Client: My target is a YpoC-like domain-containing protein from Bacillaceae: MSKPNSVEYQRYFAEWIQLKGHLVLSFKVKNDARNELMEQGINLLTVIIDNATGITPINFSDRITFIKQNKNNYTAFRQLDELFKEMKKKIAVMLILKK

My starting binder is an antibody Fv: VH: QVQLVQSGAEVKKPGSSVKVSCKASGGSSSYSAYSWVRQAPGQGLEWMGWIVPAFGKTNYAQKFQGRVIITADESSNTAYMELNSLKSEDTAVYYCAKTKPADVVLPAGGGQIILEIWGQGTMVTVSS VL: DIVLTQTPLSLPVSLGDQASISCRSSQSVRKVLGDSQLHWYLQKPGQSPKLLIYKASNRASGVPDRFSGSGSGTDFTLKISRVEAEDLGVYFCSQTNPSSLLTFGAGTKLELK

Folding the sequences together gives this model.
Amino acid sequence: MSKPNSVEYQRYFAEWIQLKGHLVLSFKVKNDARNELMEQGINLLTVIIDNATGITPINFSDRITFIKQNKNNYTAFRQLDELFKEMKKKIAVMLILKK
Amino acid sequence: QVQLVQSGAEVKKPGSSVKVSCKASGGSSSYSAYSWVRQAPGQGLEWMGWIVPAFGKTNYAQKFQGRVIITADESSNTAYMELNSLKSEDTAVYYCAKTKPADVVLPAGGGQIILEIWGQGTMVTVSS
Amino acid sequence: DIVLTQTPLSLPVSLGDQASISCRSSQSVRKVLGDSQLHWYLQKPGQSPKLLIYKASNRASGVPDRFSGSGSGTDFTLKISRVEAEDLGVYFCSQTNPSSLLTFGAGTKLELK
Repeated sequence: MSKPNSVEYQRYFAEWIQLKGHLVLSFKVKNDARNELMEQGINLLTVIIDNATGITPINFSDRITFIKQNKNNYTAFRQLDELFKEMKKKIAVMLILKK
Repeated sequence: QVQLVQSGAEVKKPGSSVKVSCKASGGSSSYSAYSWVRQAPGQGLEWMGWIVPAFGKTNYAQKFQGRVIITADESSNTAYMELNSLKSEDTAVYYCAKTKPADVVLPAGGGQIILEIWGQGTMVTVSS
Repeated sequence: DIVLTQTPLSLPVSLGDQASISCRSSQSVRKVLGDSQLHWYLQKPGQSPKLLIYKASNRASGVPDRFSGSGSGTDFTLKISRVEAEDLGVYFCSQTNPSSLLTFGAGTKLELK
């Protein structure tokens, strides 16, 4: 019903930064939290996309499928981070244009 | 496989505080939330707040903001709920519960809270 | 705040009856990955609540297939195709919104006539 405003999007991306810090450590030591943290990151990205109607990363379906199937893989983590960067950029443009 | 064991029943006077513990056994994740839910006698369920231990982040229901403090100790796999300035209407069974694994469970960020595992409950009676 | 209104508050049944419990939300229930964040719990007499249905329609582990959940948006339904004695108790719906606030409906007591 209501869409997130600029403050809510900034909060979502700040949460990704916090989660990413835990992911970096988890992959460095290869602990059991990798899968859970990656799933949390995937779900956070999906919340962002669901609230940003009409904005998706390029080739999202193929990219997210790879990430979901490879949650213990550091390459998948890096690709997830790239998806967050793409969404942040697109949302920033959207918010400027909506002014 | 994960079990939540809560501290025992308490009888308290109005104006005092109570602190209930909830210990997880069986390898609980620090990245899932503990929620606290209470149930007054003969009444429904009332969510009080949650904590995600690894992030140290909490969120409290508006009704309890300023009176409730939820904390966690990762080294002992234990969460705590402290309720201050007790009144007779705070008489209830207090439950802890943990989320279903790994949907979005982030502080403030709009996680999913699916209360998969429940503790046995702790009766807190507030009487003069 | 989102308010969940359950109807009926009391549902007398005979064993073997079909039962239907409604949960209506004051605002559209949030979706995550296409899944409505609407869940059902059963509290049997003298016990802690237990997860029954999550994300509107998924049965939790060990829940018999006579339980089904459906709905989207503001209107959700829990159905029991053939009520058994072990199904008696209070059914609660719950939701989570973007601020991670969790609310419960007032409950529906399933009891024998």

Where do they meet?

Consultant: On a helical surface. Numbering each chain sequentially, heavy Tyr31 hydrogen-bonds to target His22, rests against His22, Ala33 and Leu37, and bonds through its backbone to Gln40. The third heavy loop reaches target Glu15, Glu39 and Asn43, and the first light loop meets Thr46, Val47 and Asp50. All structures and binding effects here are computed, not measured, and may be mistaken.

Client: With that design as the reference, is the heavy Y31W, D103G and G109K variant an improvement? Tyr31 sits by target His22, Asp103 has no steady partner, and Gly109 grazes target Tyr12 and Glu15.

Consultant: No, it's predicted to be a large step backward. No reliable pose emerges, so contacts can't explain why.

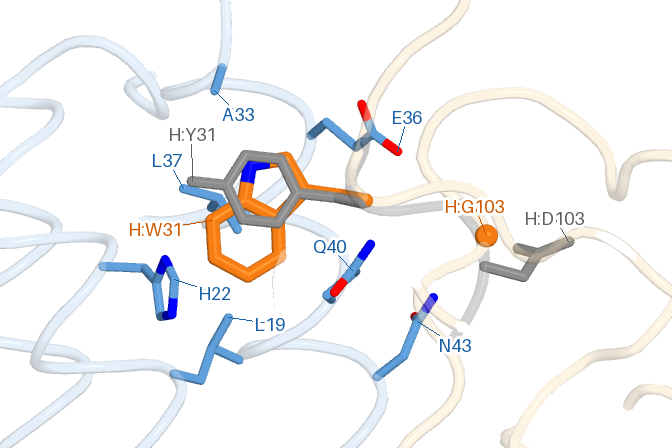
Heavy Y31W and D103G overlaid on the reference pose near target His22, Leu37 and Asn43, with old side chains gray, new ones orange and target residues blue. Here and below, any dashes link polar atoms that lie close in one sampled model; the text goes by what most predictions agree on, which may be fewer bonds.

Client: Should I prioritize heavy A102G and D103E with light K31R? Ala102 touches target Glu39 and backbone-bonds to Asn43, Asp103 is unengaged, and Lys31 brushes target Asp50.

Consultant: Yes, predicted binding rises, and this becomes the reference. Light Arg31 forms a salt bridge with target Asp50, and the heavy Gly102 backbone bonds to target Glu36 and Asn43. Arginine's reach and glycine's flexibility may outweigh placing heavy Glu103 near the like-charged target Glu39.

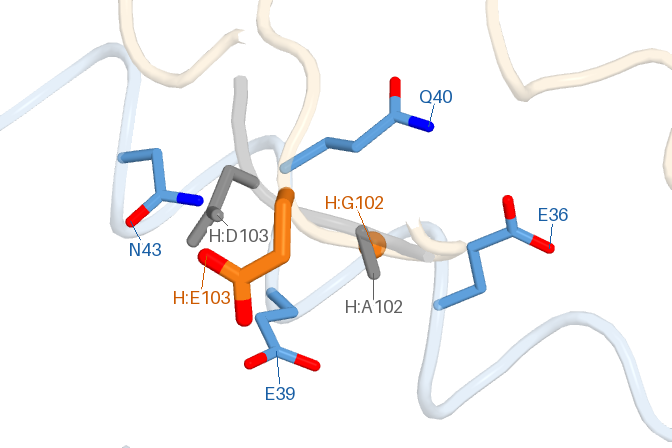
Heavy A102G and D103E beside target Glu36, Glu39 and Asn43.

Client: Would heavy Y31W, K57R and G109D be a gain or a loss? Tyr31 holds target His22, Lys57 skims target Gln18, and Gly109 backbone-bonds to target Glu15.

Consultant: A large predicted loss, with no dependable pose. Tryptophan may be too bulky for tyrosine's niche, and aspartate could repel target Glu15.

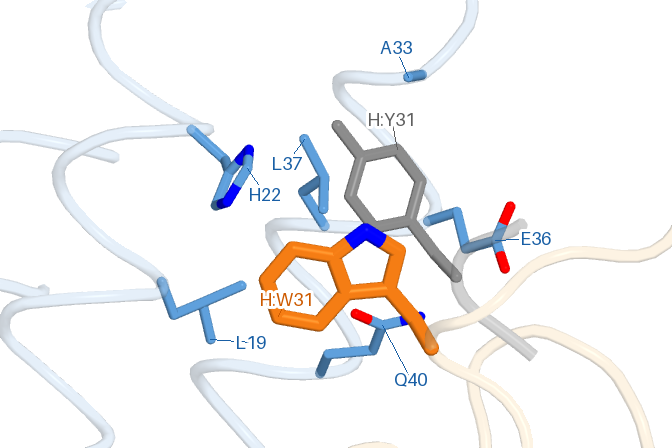
Heavy Y31W among target Leu19, His22, Ala33 and Leu37.

Client: Do heavy Y31S and S32D with light P98S push affinity up or down? Tyr31 lies against target His22, Ala33 and Leu37, while Ser32 grazes target Glu36 and Pro98 grazes target Val47 and Asn51.

Consultant: Far down, in the prediction, and the placement is uncertain. Serine probably leaves the ring's space empty, while aspartate brings negative charge toward target Glu36.

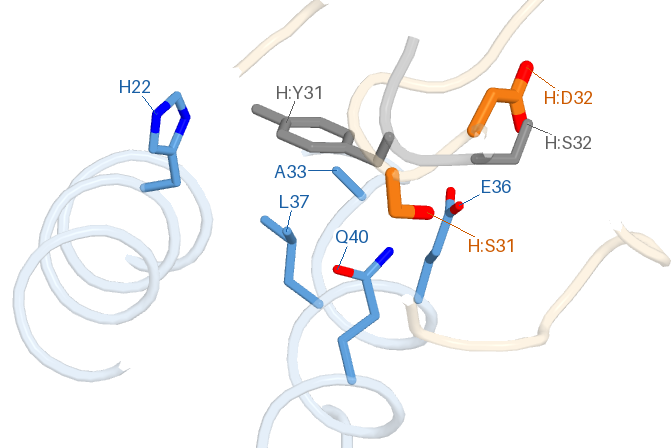
Heavy Y31S and S32D overlaid on the reference pose near target His22, Glu36 and Leu37.

Client: Does heavy Y31S and P101L with light R31V retain, exceed or fall short of the reference? Besides Tyr31's niche, this involves Pro101's contact with target Glu36 and Arg31's bridge to target Asp50.

Consultant: It's expected to fall far short. No clear pose results, but losing both an aromatic ring and a charge pair is a plausible cause.

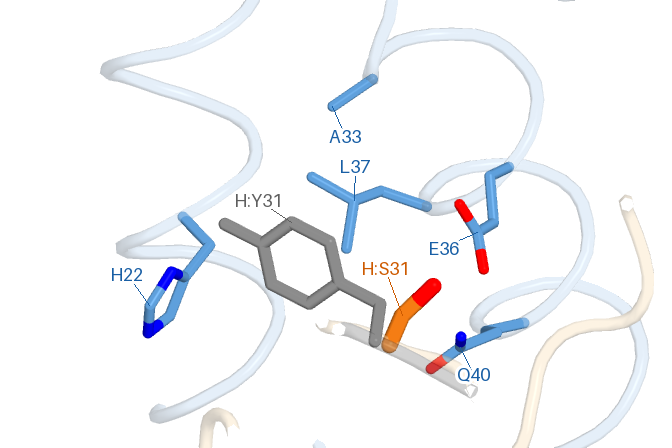
Heavy Y31S overlaid on the reference pose near target His22, Ala33 and Leu37.

Client: Is heavy Y31L and V105E with light S99G an improvement? Tyr31 bonds to target His22, Val105 leans on target Asn43 and Leu44, and Ser99 has no stable contact.

Consultant: No, a big computed step backward, without a trustworthy pose. Leucine can't supply tyrosine's side-chain hydrogen bond, and glutamate probably suits the greasy target Leu44 poorly.

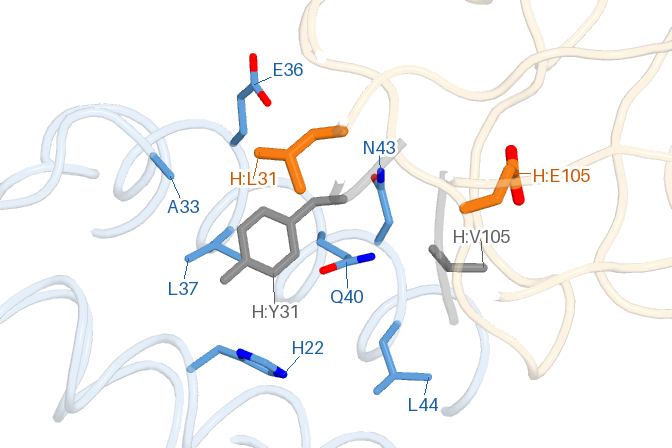
Heavy Y31L and V105E near target His22, Leu37, Asn43 and Leu44.

Client: Should I prioritize heavy F55R and G102F with light R31G? Phe55 rests on target Gln18 and His22, Gly102 bonds to target Glu36 and Asn43, and Arg31 pairs with target Asp50.

Consultant: No, predicted binding falls sharply, and the arrangement is unresolved. Glycine can't keep the salt bridge, and the heavy swaps may disturb the fit.

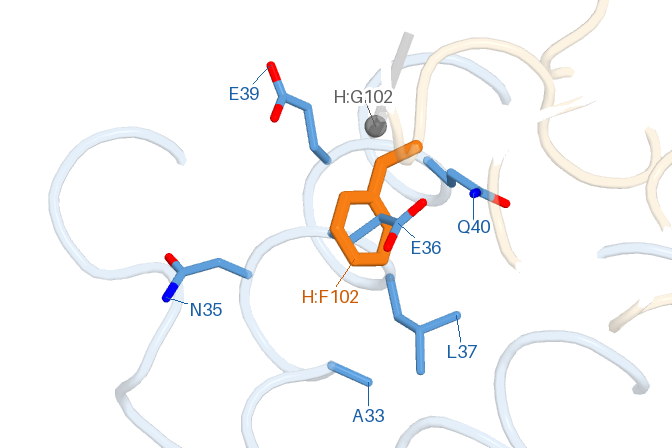
Heavy G102F overlaid on the reference pose near target Glu36, Glu39 and Gln40.

Client: Would heavy G102T and G109L with light L33E be a gain or a loss? The glycine backbones bond to target Glu36, Asn43 and Glu15, and Leu33 nestles against target Thr46, Phe60 and Ile64.

Consultant: A large modelled loss, with no settled pose. Putting a charge on that mostly nonpolar patch is one suspect, and restricting the glycine-rich loop is another.

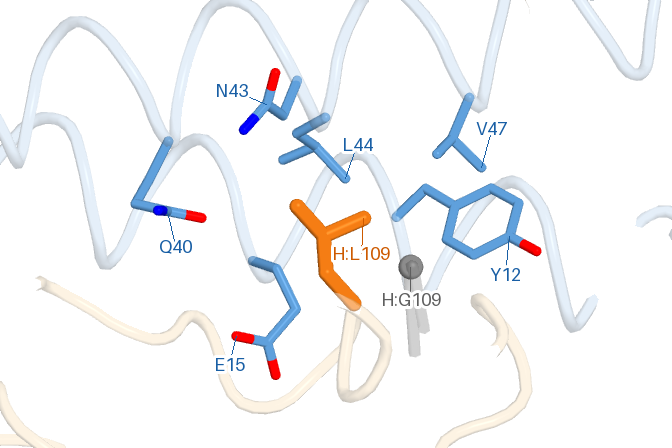
Heavy G109L near target Tyr12, Glu15 and Leu44.

Client: Which way do heavy K57T and G102P with light R31K push affinity? Lys57 hardly meets target Gln18, while Gly102 has its backbone bonds and Arg31 its salt bridge.

Consultant: Steeply down, by prediction. The geometry is uncertain, but proline removes a backbone hydrogen-bond donor and may bend the loop unfavorably.

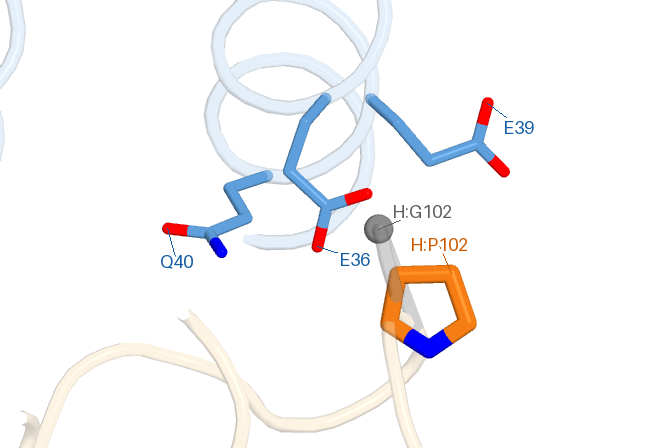
Heavy G102P beside target Glu36, Glu39 and Gln40.

Client: How does heavy F55Y, E103D and Q112L compare with the reference? Phe55 touches target Gln18 and His22, Glu103 sits near target Glu39, and Gln112 hydrogen-bonds to target Asn43.

Consultant: It exceeds it in predicted binding and becomes the reference. Tyr55 and the Asp103 backbone both hydrogen-bond to target Gln40, and Leu112 covers target Asn43 and Val47. Heavy Lys57 also gains a salt bridge to target Glu15, though some third-loop packing goes. The added hydroxyl, eased repulsion and nonpolar contact may all contribute.

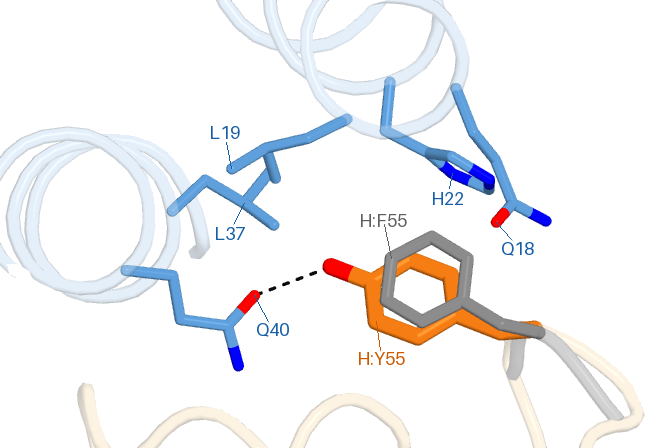
Heavy F55Y near target Gln18, His22 and Gln40.

Client: Is heavy A54Q with light R30S and N97S an improvement? Ala54 brushes target His22, Arg30 has no steady partner, and Asn97 grazes target Met1.

Consultant: No, a large predicted step backward. None of the new residues engages the target steadily. Heavy Lys57 loses its bridge, but the local contacts don't explain so large a drop.

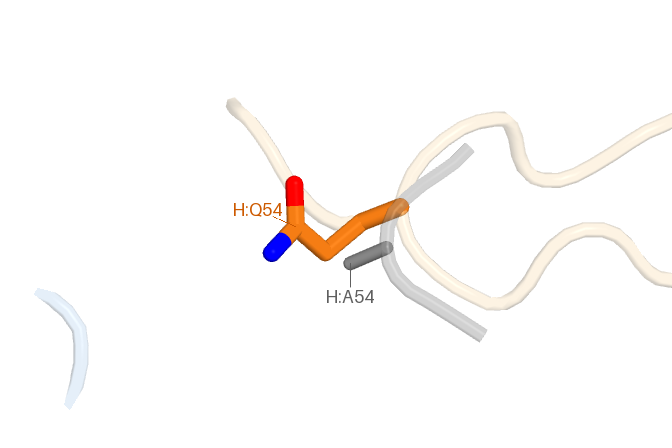
Heavy A54Q, with no target residue near enough to draw.

Client: Should I prioritize heavy Y55V and L112G with light S99Y? Tyr55 engages target His22 and Gln40, Leu112 covers target Asn43 and Val47, and Ser99 skims target Met1.

Consultant: No, expected binding falls greatly, and no convincing pose appears. Both smaller heavy residues probably give up useful packing.

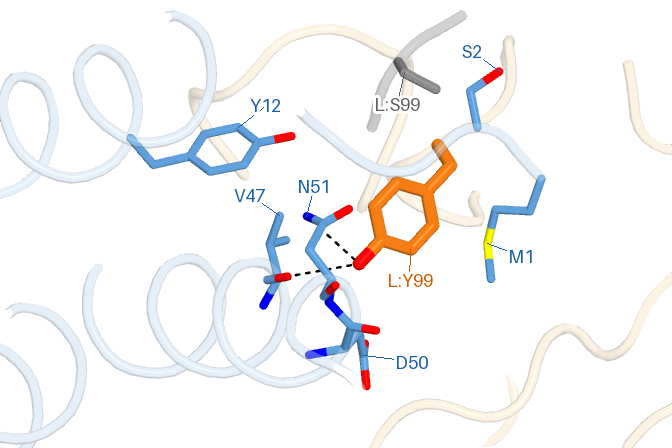
Light S99Y near target Met1, Val47 and Asn51.

Client: Would heavy P101K and G102Y with light R31K be a gain or a loss? Pro101 touches target Glu36, Gly102 backbone-bonds to target Asn43, and Arg31 bridges to target Asp50.

Consultant: A major computed loss, with the placement in doubt. The heavy loop may change shape, and lysine only brushes target Asp50 in the starting design.

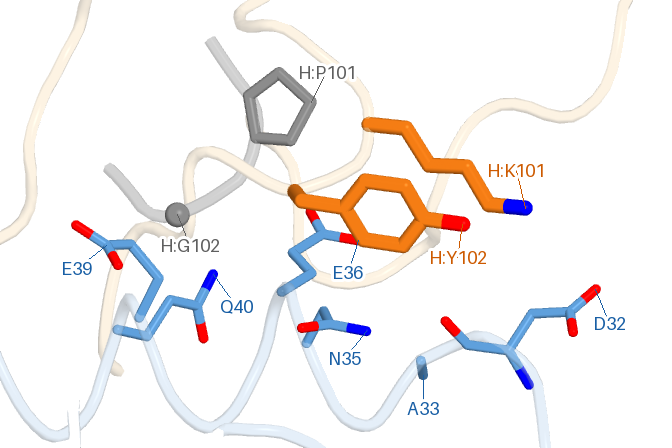
Heavy G102Y and P101K overlaid on the reference pose near target Glu36 and Glu39.

Client: Do light R31L, N97D and P98R move affinity up or down? Arg31 pairs with target Asp50, Asn97 grazes target Met1, and Pro98 rests on target Val47.

Consultant: Far down, as modelled. Arg98 hydrogen-bonds to target Ser2 and Asn51, but Leu31 scarcely reaches target Asp50, and light Val32 lets go of target Ile49 and Asp50. The new bonds apparently can't replace that grip.

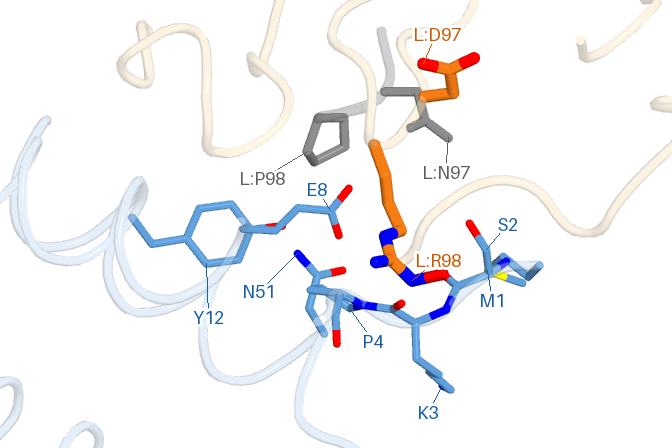
Light P98R and N97D near target Ser2, Lys3, Pro4 and Asn51.

Client: Does heavy Y31F and D103E with light R31N retain, exceed or fall short of the reference? The old residues bond to target His22, Gln40 and Asp50, respectively.

Consultant: It's predicted to fall short. Phe31 still lies against target His22 and Leu37 but lacks the hydroxyl bond. Glu103 loses the bond to target Gln40, and Asn31 has no salt bridge. Keeping a similar ring may limit the damage.

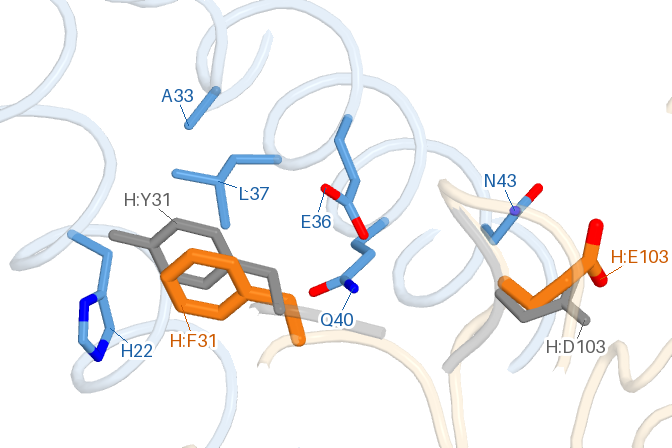
Heavy Y31F and D103E near target His22, Leu37, Gln40 and Asn43.

Client: Is heavy Y31H, G102R and L106G an improvement? Tyr31 fills its niche by target His22, Gly102 bonds to target Asn43, and Leu106 touches target Tyr12.

Consultant: No, it's a long step backward in the prediction. Arg102 keeps the backbone bond and lies along target Glu36 and Glu39, but His31 loses target His22 and Ala33, and Gly106 loses target Tyr12. Heavy Lys57's bridge goes too. Those losses likely outweigh arginine's added contact.

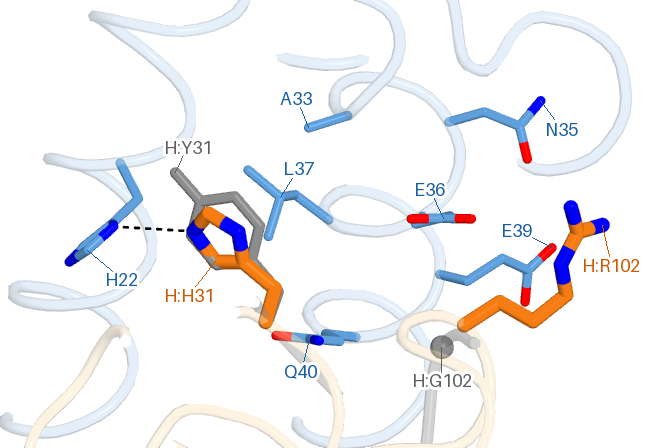
Heavy Y31H and G102R near target His22, Glu36, Leu37 and Glu39.

Client: Should I prioritize heavy A54G and V104I with light L101P? Ala54 grazes target His22, Val104 sits against target Gln40 and Asn43, and Leu101 makes no lasting contact.

Consultant: Yes, predicted binding rises, making this the reference. Ile104 keeps valine's contacts and also reaches target Leu44, while Gly54 and Pro101 add none. The extra carbon plausibly improves nonpolar packing, though no variant isolates it.

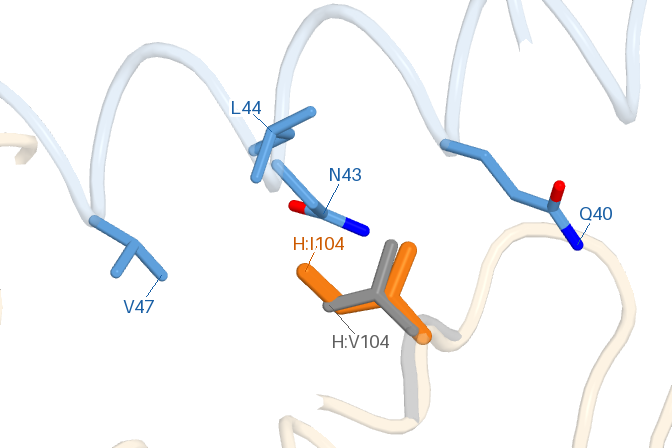
Heavy V104I beside target Gln40, Asn43 and Leu44.

Client: Would heavy S32E and G102Y with light R31G be a gain or a loss? The Ser32 and Gly102 backbones bond to target Glu36 and Asn43, respectively, and Arg31 holds target Thr46 and Asp50.

Consultant: A large predicted loss, with no reliable pose. Adding an acid near target Glu36 while removing the arginine probably suits this acidic surface badly.

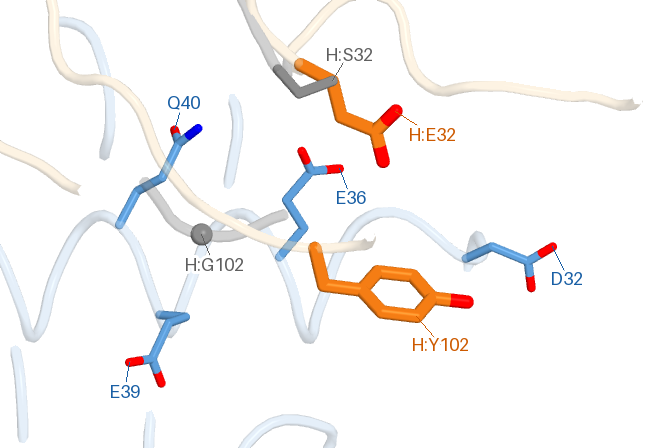
Heavy G102Y and S32E overlaid on the reference pose near target Asp32, Glu36 and Glu39.

Client: Which design comes out best overall?

Consultant: The one carrying heavy A54G, F55Y, A102G, V104I and Q112L with light K31R and L101P. Its interface is confidently modelled, and it's predicted to bind far better than the start: VH: QVQLVQSGAEVKKPGSSVKVSCKASGGSSSYSAYSWVRQAPGQGLEWMGWIVPGYGKTNYAQKFQGRVIITADESSNTAYMELNSLKSEDTAVYYCAKTKPGDIVLPAGGGLIILEIWGQGTMVTVSS VL: DIVLTQTPLSLPVSLGDQASISCRSSQSVRRVLGDSQLHWYLQKPGQSPKLLIYKASNRASGVPDRFSGSGSGTDFTLKISRVEAEDLGVYFCSQTNPSSPLTFGAGTKLELK

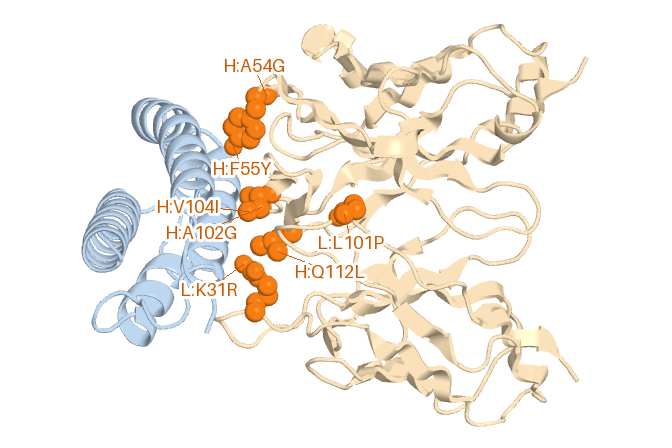
The final complex, with target pale blue, binder pale orange and side chains that differ from the start as orange spheres.

Client: So what does this target want from a binder?

Consultant: The predictions favor tyrosines at heavy 31 and 55, combining ring packing with hydrogen bonds around target His22 and Gln40. They favor heavy Gly102 and Asp103 for backbone bonds to target Asn43 and Gln40, and nonpolar heavy Ile104, Leu106 and Leu112 over target Leu44, Tyr12 and Val47. Light Val32 and Leu33 cover the patch around target Thr46, while light Arg31 and heavy Lys57 supply positive partners for target Asp50 and Glu15.

They disfavor variants that replace heavy Tyr31 or light Arg31, put bulk or proline at heavy 102, or bring acids against acidic or greasy patches. Since the swaps come in groups, each single-position preference remains an inference.